# Minibinder design against a DUF6314 domain-containing protein

A phenylalanine on one of the target's β-strands lies at the centre of this site, offering its aromatic ring to two helices of the binder. Leucines, an arginine and an aspartate sit nearby. The target is a DUF6314 domain-containing protein from Pseudomonadota, and the binder is a helical miniprotein of 90 residues.

Target sequence: MRPRDCGPLVTAGVQILQNLRGAWMLRRDIEPGGAQLHGDAVFARFGEGALAYRESSILTLADGRVFSACRQYRYRLSEDSVVVEFADGPHIGTQFLSVSFSRTDTGLEASGVYACGDDTYHATYRILGPAAFEVVIMVQGPAKAYELVSRYSRSG

Starting binder: MTMKEIVREAVKIVEEEVKSKGFDAERAIKFTEELFKEIIKKSMFPEFYKSVQENIASIAKNSKNGEEFFKELKSFKKAALLLVELLFGE

Predicted complex (target, then binder):
Amino acid sequence: MRPRDCGPLVTAGVQILQNLRGAWMLRRDIEPGGAQLHGDAVFARFGEGALAYRESSILTLADGRVFSACRQYRYRLSEDSVVVEFADGPHIGTQFLSVSFSRTDTGLEASGVYACGDDTYHATYRILGPAAFEVVIMVQGPAKAYELVSRYSRSG
Amino acid sequence: MTMKEIVREAVKIVEEEVKSKGFDAERAIKFTEELFKEIIKKSMFPEFYKSVQENIASIAKNSKNGEEFFKELKSFKKAALLLVELLFGE
């Protein structure tokens, strides 16, 4: 059933959160250096218009070193935007990103920027379908430049 | 203290202990475990710091001498600091 415009309850943002909800397999490639991450990510319902995101992952460096990590974010609606907030760490409760989705040739796409000191994080979300999405983050700073490509998929 | 500062300081403390007492794999492993007990207890990210501890222990276990240990630990420190940045935004 296609969504209908019935006022504030039927928006692109609502459908974005519905698409994200649930469990995903996660793979992340980090450049330069060739580090690869794999793990699980879950978007669980968190009240009205929000999802609690948790990822549990294993990162393997090119030389075989292995690290485990867990990160949490909160995704919520704000008008026509999806706002991503830190849900762990020293910046808990503050905004990481705010993105608005628009249609492209391959699906839905949204971009946002996070500034941390002299560093910037350019994030692009690409929703490819109900079973796949990607997040690309480009990090630029005086002493660093790297890219993270996160691919989320559901095997069912 | 930031996660980067914690990692730098922990690696420095292990380096200084091994320099002071000489390289012994079992002693280095045990010292590292004791050092990381409080870091892990107080952290919001205990899994990450447990991984750091285990990597240092593995380096100690696999090193032939102190020179190799310090070389590998320096390489590991760079990797761990990058990971803090990538995983936690520091």

That phenylalanine is target F67. In the starting design, binder helix 3 runs beside it and hydrogen-bonds to the backbone of target V66 and S68, while helix 4 stretches from target R65 to K144 and Y146. Each round applies substitutions to the parent, meaning the best design so far, and compares the result with it. All structures and binding outcomes here are computational estimates, and none has been measured.

## Round 1: N55S/E90N

N55S in helix 3, together with E90N at the binder's C-terminus, is predicted to impair binding greatly. In the parent, N55 hydrogen-bonds to the backbone of target V66, while E90 only grazes target P90 and K144. The variant cannot be placed reliably on the target, so its contacts are unknown.

Serine is shorter than asparagine and may fail to reach the strand, but the effect of that change cannot be separated from the loss of the glutamate. The starting design remains the parent.

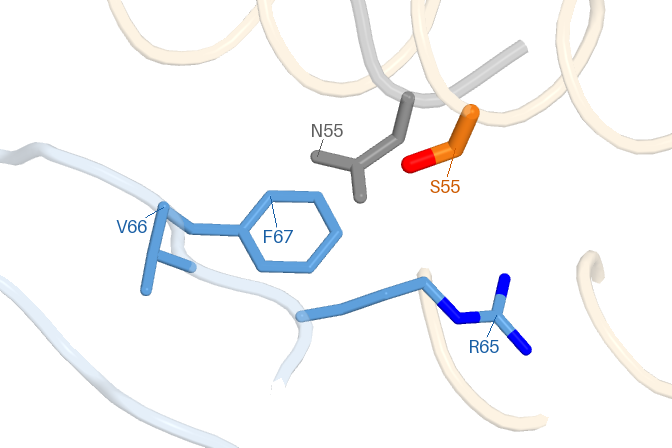
N55S beside target R65, V66 and F67, with the old side chain in gray, the new one in orange and target residues in blue. Throughout, dashed lines are the polar contacts of just the one model drawn; the description keeps to bonds found in a majority of the models.

## Round 2: F76A/A79S

F76A/A79S, both in helix 4, is predicted to improve binding greatly. Binder F76 rests against target R65 and F67, and alanine keeps only the R65 contact. Binder A79 has just a glancing contact with target L61, whereas serine hydrogen-bonds to target D63 and meets the F67 ring.

Neighbouring binder residues adjust too: S51 gains contact with target S68, N55 with F67, and S75 hydrogen-bonds to R65, while F48 loses its contact with F67. A polar side chain at position 79 plausibly suits the charged border formed by D63 and R65, although neither substitution can be credited alone. Both are carried forward.

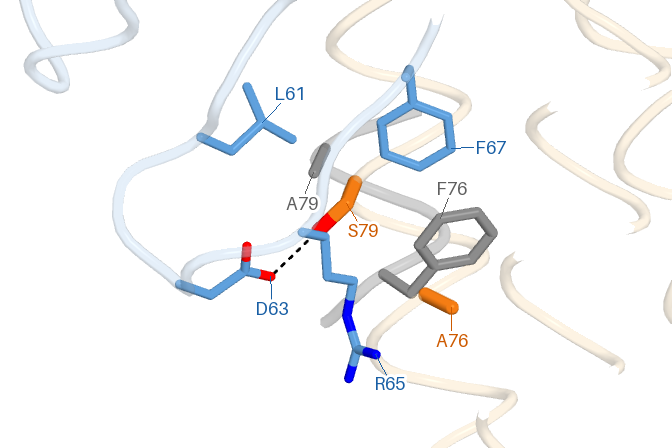
F76A/A79S with target L61, D63, R65 and F67.

## Round 3: I59V

I59V in helix 3 is predicted to improve binding. Valine keeps the branched, nonpolar character of isoleucine with one carbon fewer, and both side chains only brush target R65. The contacts do not explain the gain. V59 joins the parent.

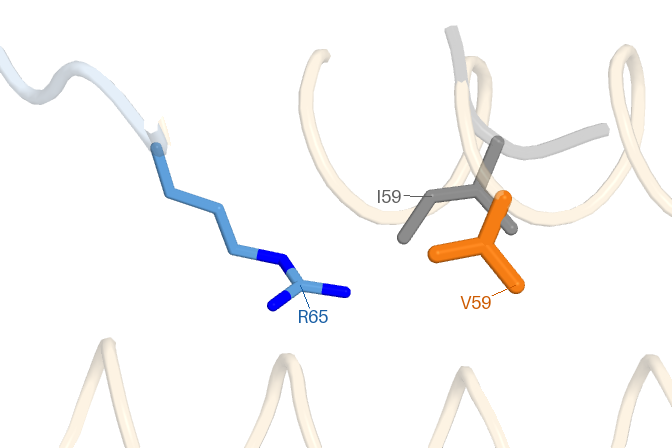
I59V near target R65.

## Round 4: F88Y

With F88Y, at the end of helix 4, predicted binding is about the same. The phenylalanine lies against target A69 and R71. Tyrosine keeps the R71 contact, gives up A69 and forms a hydrogen bond to the backbone of target C70. The new bond may merely repay the lost contact and the cost of taking a hydroxyl out of water. The parent keeps F88.

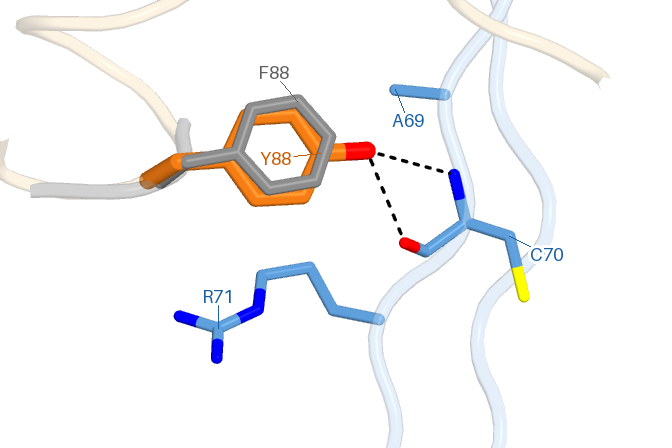
F88Y with target A69, C70 and R71.

## Round 5: M44D

M44D, in the loop before helix 3, is predicted to leave binding essentially unchanged. Methionine leans on target G89, and aspartate hydrogen-bonds to the backbone of that same glycine. Glycine leaves its backbone accessible, which may be why such different side chains serve equally well where these loops meet. The substitution is not kept.

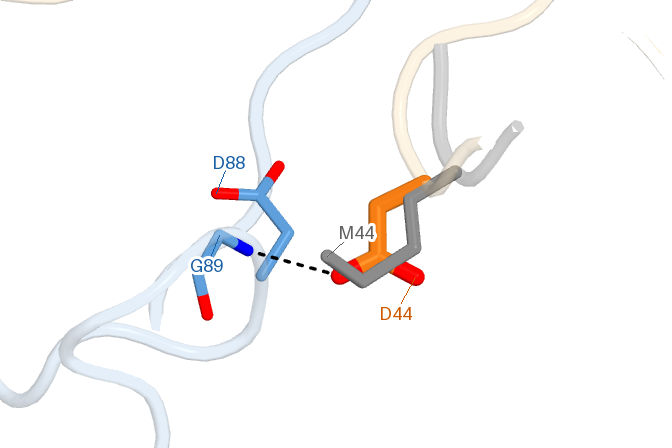
M44D beside target D88 and G89.

## Round 6: L83A

L83A in helix 4 is predicted to improve binding by a wide margin. Leucine contacts target L59 and F67, whereas alanine touches only F67. Elsewhere, binder S79 gains a hydrogen bond to target R65, and binder L87 trades target L37 for A69. Binder N55 loses its contact with F67, and the salt bridge from binder E47 to target R54 disappears.

One reading is that leucine is too bulky for this spot, and that a methyl group lets the helix settle better against the sheet while staying nonpolar. A83 is carried forward, so the parent now holds I59V/F76A/A79S/L83A.

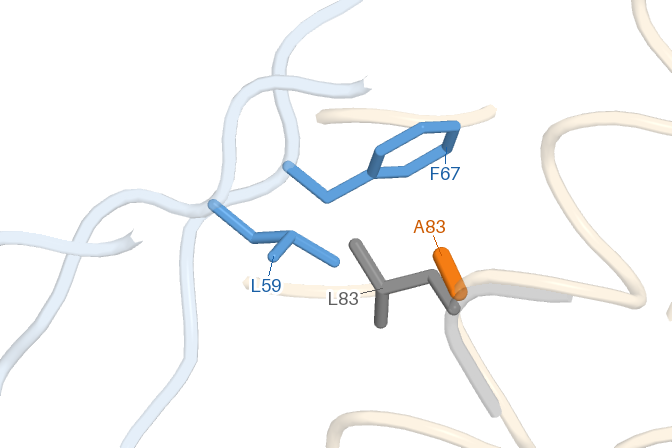
L83A with target L59 and F67.

## Round 7: V52F

V52F in helix 3 makes no appreciable difference to predicted binding. Both side chains sit against target F67. The variant also brings binder S51, N55 and F88 into contact with target S68, F67 and A69, respectively. There appears to be room for a ring here, but a longer list of contacts does not by itself make a better interface. V52 stays.

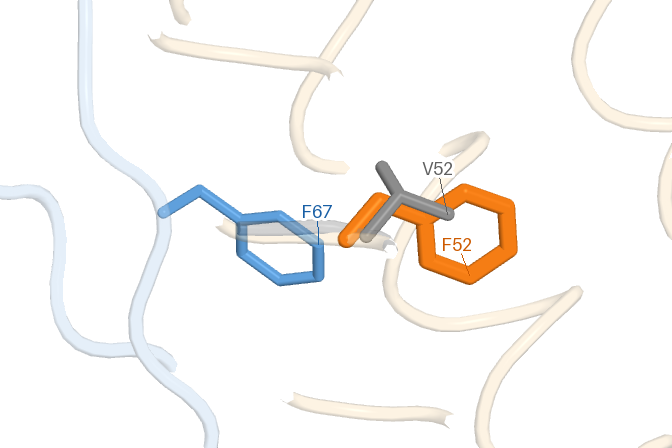
V52F next to target F67.

## Round 8: S79D/E85K

The helix 4 pair S79D/E85K is predicted to bind about as well as the parent. Binder S79 hydrogen-bonds to target D63 and R65. Aspartate instead forms a salt bridge with R65 and touches target L61 as well as F67, but it puts a negative charge close to D63. Binder E72 also loses its own salt bridge to R65.

At position 85, lysine preserves the contacts with target K144 and Y146, including the main-chain hydrogen bond to Y146. Gains and losses around R65 may cancel, though the two substitutions could also offset each other. Neither is kept.

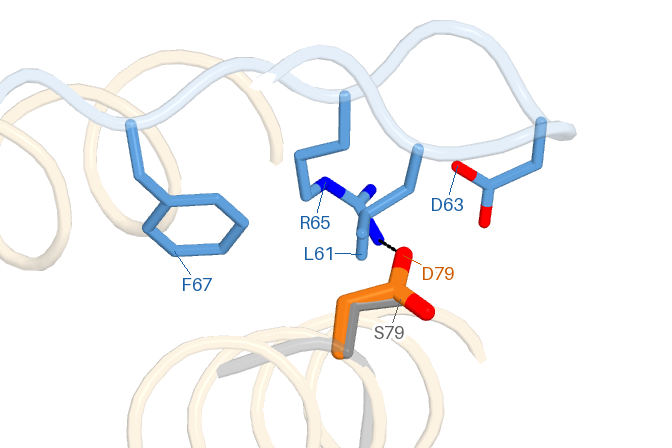
S79D among target L61, D63, R65 and F67.

## Round 9: E85R

E85R in helix 4 has little effect on predicted binding. Like glutamate, arginine lies along target K144 and Y146 and bonds to Y146 through its backbone. It also adds a hydrogen bond to the backbone of target A143. Since a charge reversal is tolerated even beside a lysine, this position probably contributes through its main chain and the aliphatic stem of its side chain. The parent retains E85.

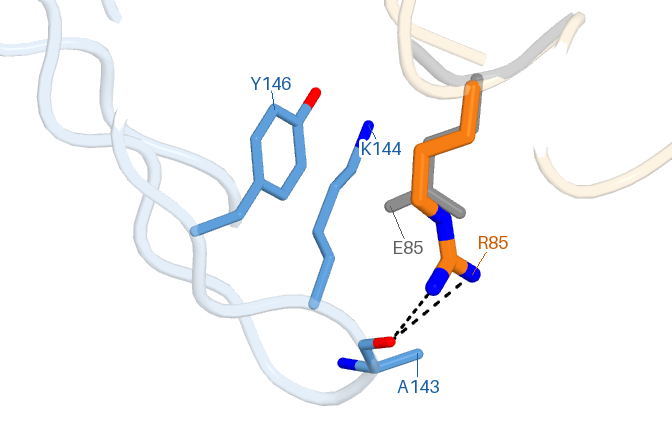
E85R with target A143, K144 and Y146.

## Round 10: V52M/S75Y

Combining V52M in helix 3 with S75Y in helix 4 leaves predicted binding about where it was. Valine touches target F67, but methionine finds no consistent partner. Serine hydrogen-bonds to target R65, which tyrosine only skims. R65 also loses its salt bridge with binder E72 and its hydrogen bond with binder S79.

These losses carry no clear penalty, perhaps because water readily replaces polar partners around a flexible arginine. The parent is unchanged.

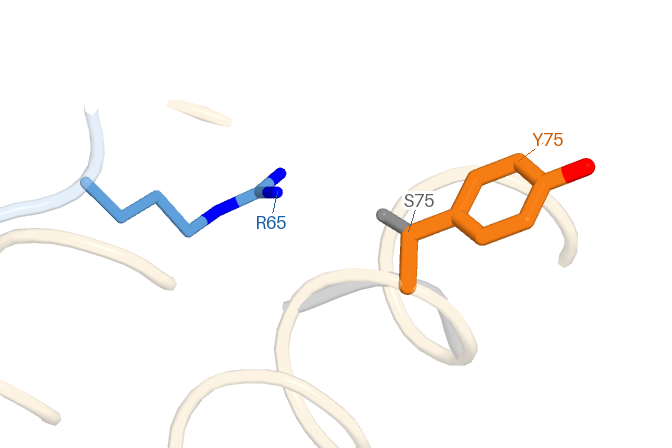
S75Y near target R65.

## Round 11: S75E

S75E in helix 4 is predicted neither to improve nor to impair binding. Glutamate could in principle pair with target R65, yet in the model it hardly reaches it. The serine's hydrogen bond goes, along with the links from binder E72 and S79 to R65. As in round 10, this suggests that the exact network around the arginine is dispensable. S75 is retained.

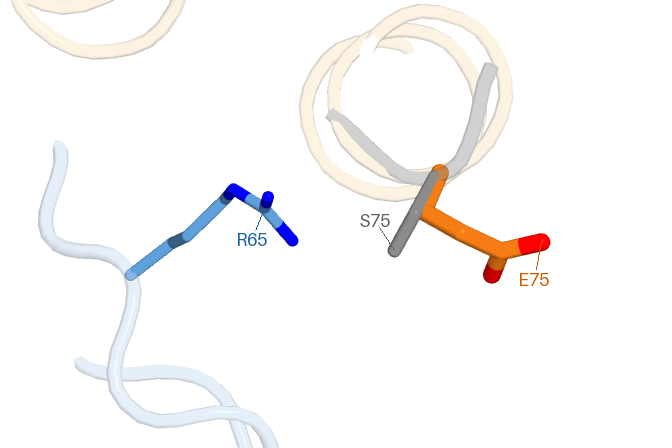
S75E near target R65.

## Round 12: G89W

For G89W, in the binder's C-terminal tail, predicted binding is level with the parent. Glycine makes a backbone hydrogen bond to target Y121. Tryptophan keeps it, hydrogen-bonds to target Y73 and nestles among target F86, F96, Y121, I137 and L148. Binder E85 gains a hydrogen bond to target Y146 and loses contact with K144, which now bonds to the backbone of binder E90.

An indole is a good chemical match for this aromatic, nonpolar patch, so the contacts leave the lack of gain unexplained. The cost of ordering a flexible tail is one possibility. The substitution is not carried forward.

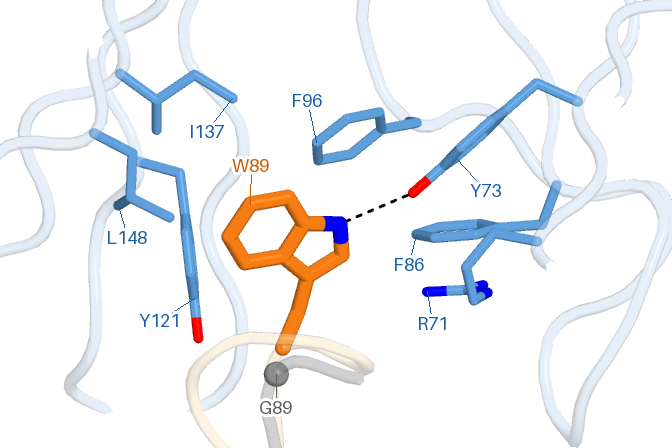
Binder G89W with target R71, Y73, F86, F96, Y121, I137 and L148.

## Round 13: S51H/A76W

S51H in helix 3, paired with A76W in helix 4, is predicted to impair binding. Binder S51 touches target F67 and hydrogen-bonds to the backbone of target S68. Histidine still meets F67, but it contacts target V66 and bonds to that backbone instead. Tryptophan at 76 adds F67 to alanine's contact with target R65. Meanwhile, binder V52 loses F67, and the backbone of binder S75 gains a bond to R65.

Either the displaced hydrogen bond or crowding around F67 could be responsible, and this round alone cannot distinguish them. Neither substitution is kept.

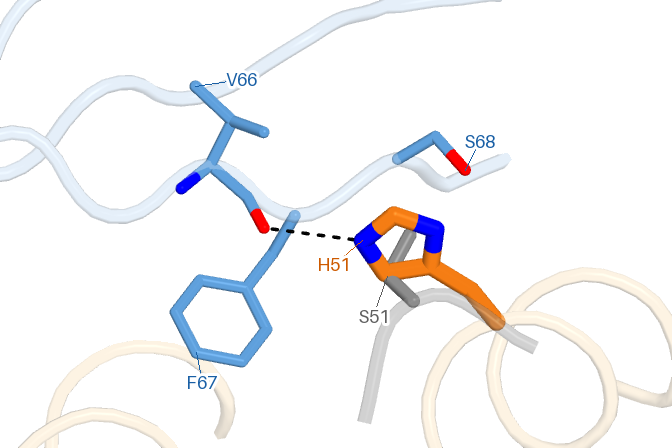
S51H alongside target V66, F67 and S68.

## Round 14: S51T/A76W

S51T/A76W, at the same two positions, is predicted to match the parent's binding. Threonine preserves both the contact with target F67 and the hydrogen bond to the target S68 backbone. W76 again reaches target R65 and F67, and the binder S75 backbone again bonds to R65. Binder V52 and S79 lose contact with F67, and binder E47 with S68.

This variant differs from the previous one only at position 51, which points to histidine as the liability, at least alongside W76. A small hydroxyl side chain probably has the reach needed for the S68 backbone. The parent stays as it is.

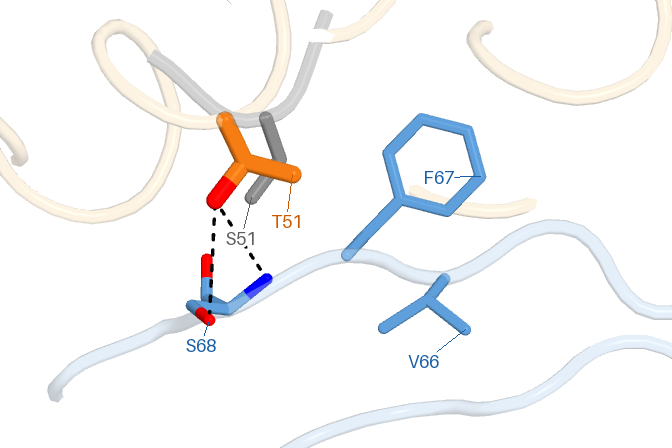
S51T alongside target V66, F67 and S68.

## Round 15: F45N

Predicted binding holds steady with F45N, in the loop before helix 3. Phenylalanine covers target D88 and G89, whereas asparagine makes only faint contact with target C70. Binder M44 also comes away from target G89. Together with round 5, this suggests that the meeting of these loops contributes little. F45 remains in the parent.

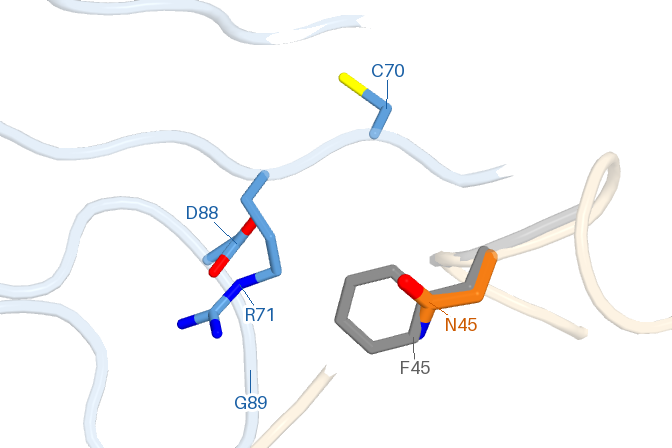
F45N with target C70, R71, D88 and G89.

## Round 16: A76L

A76L in helix 4 is predicted to have no real effect on binding. Leucine, like alanine, rests against target R65, while binder S51 and N55 pick up contacts with target S68 and F67, respectively. Position 76 accepts leucine here and tryptophan in round 14, so the gain in round 2 should not be read simply as the removal of bulk. A76 is kept.

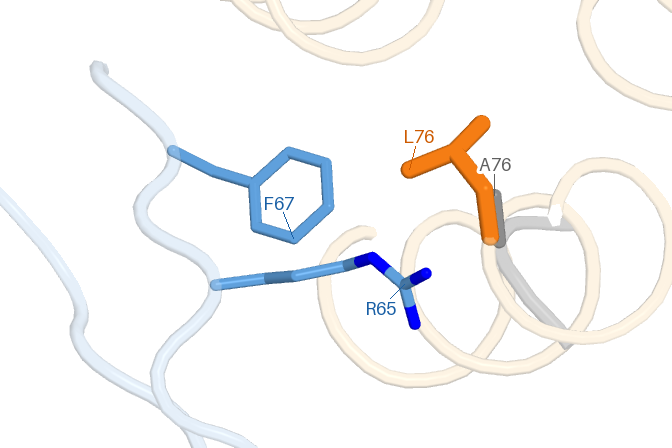
A76L with target R65 and F67.

## The resulting design

The best design is the round 6 variant, which carries I59V/F76A/A79S/L83A and is predicted to bind far better than the start. Its interface is modelled with confidence.

Final binder: MTMKEIVREAVKIVEEEVKSKGFDAERAIKFTEELFKEIIKKSMFPEFYKSVQENIASVAKNSKNGEEFFKELKSAKKSALLAVELLFGE

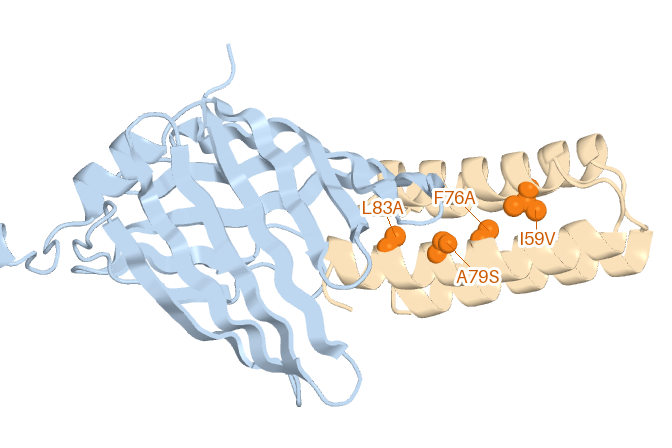
The whole final complex, with the target in pale blue, the binder in pale orange and side chains that differ from the start as orange spheres.

## What this target wants from a binder

The predictions favor a close, uncrowded fit around target F67, supplied by binder F48, S51, V52, S79, A80 and A83. The clearest single preference is for alanine over leucine at 83. Further along helix 4, the nonpolar L82, L86 and L87 together cover target I30, L59, L61, A69 and Y146, though alternatives at these positions are untested.

Along helix 3, the models favor hydrogen bonds to the target's strand backbone: from the F48 main chain and a serine or threonine at 51 to S68, and from asparagine at 55 to V66. Valine is preferred to isoleucine at binder position 59. On helix 4, serine at 79, facing target D63 and R65, is favored as part of a pair with alanine at 76.

The predictions argue against leucine at 83, histidine at 51 alongside W76, and the N55S/E90N combination. They show no benefit from the added bulk or altered polarity tried at binder positions 44, 45, 52, 75, 85, 88 and 89, and favor attention to the fit around target F67 and its strand over extra contacts at the margins.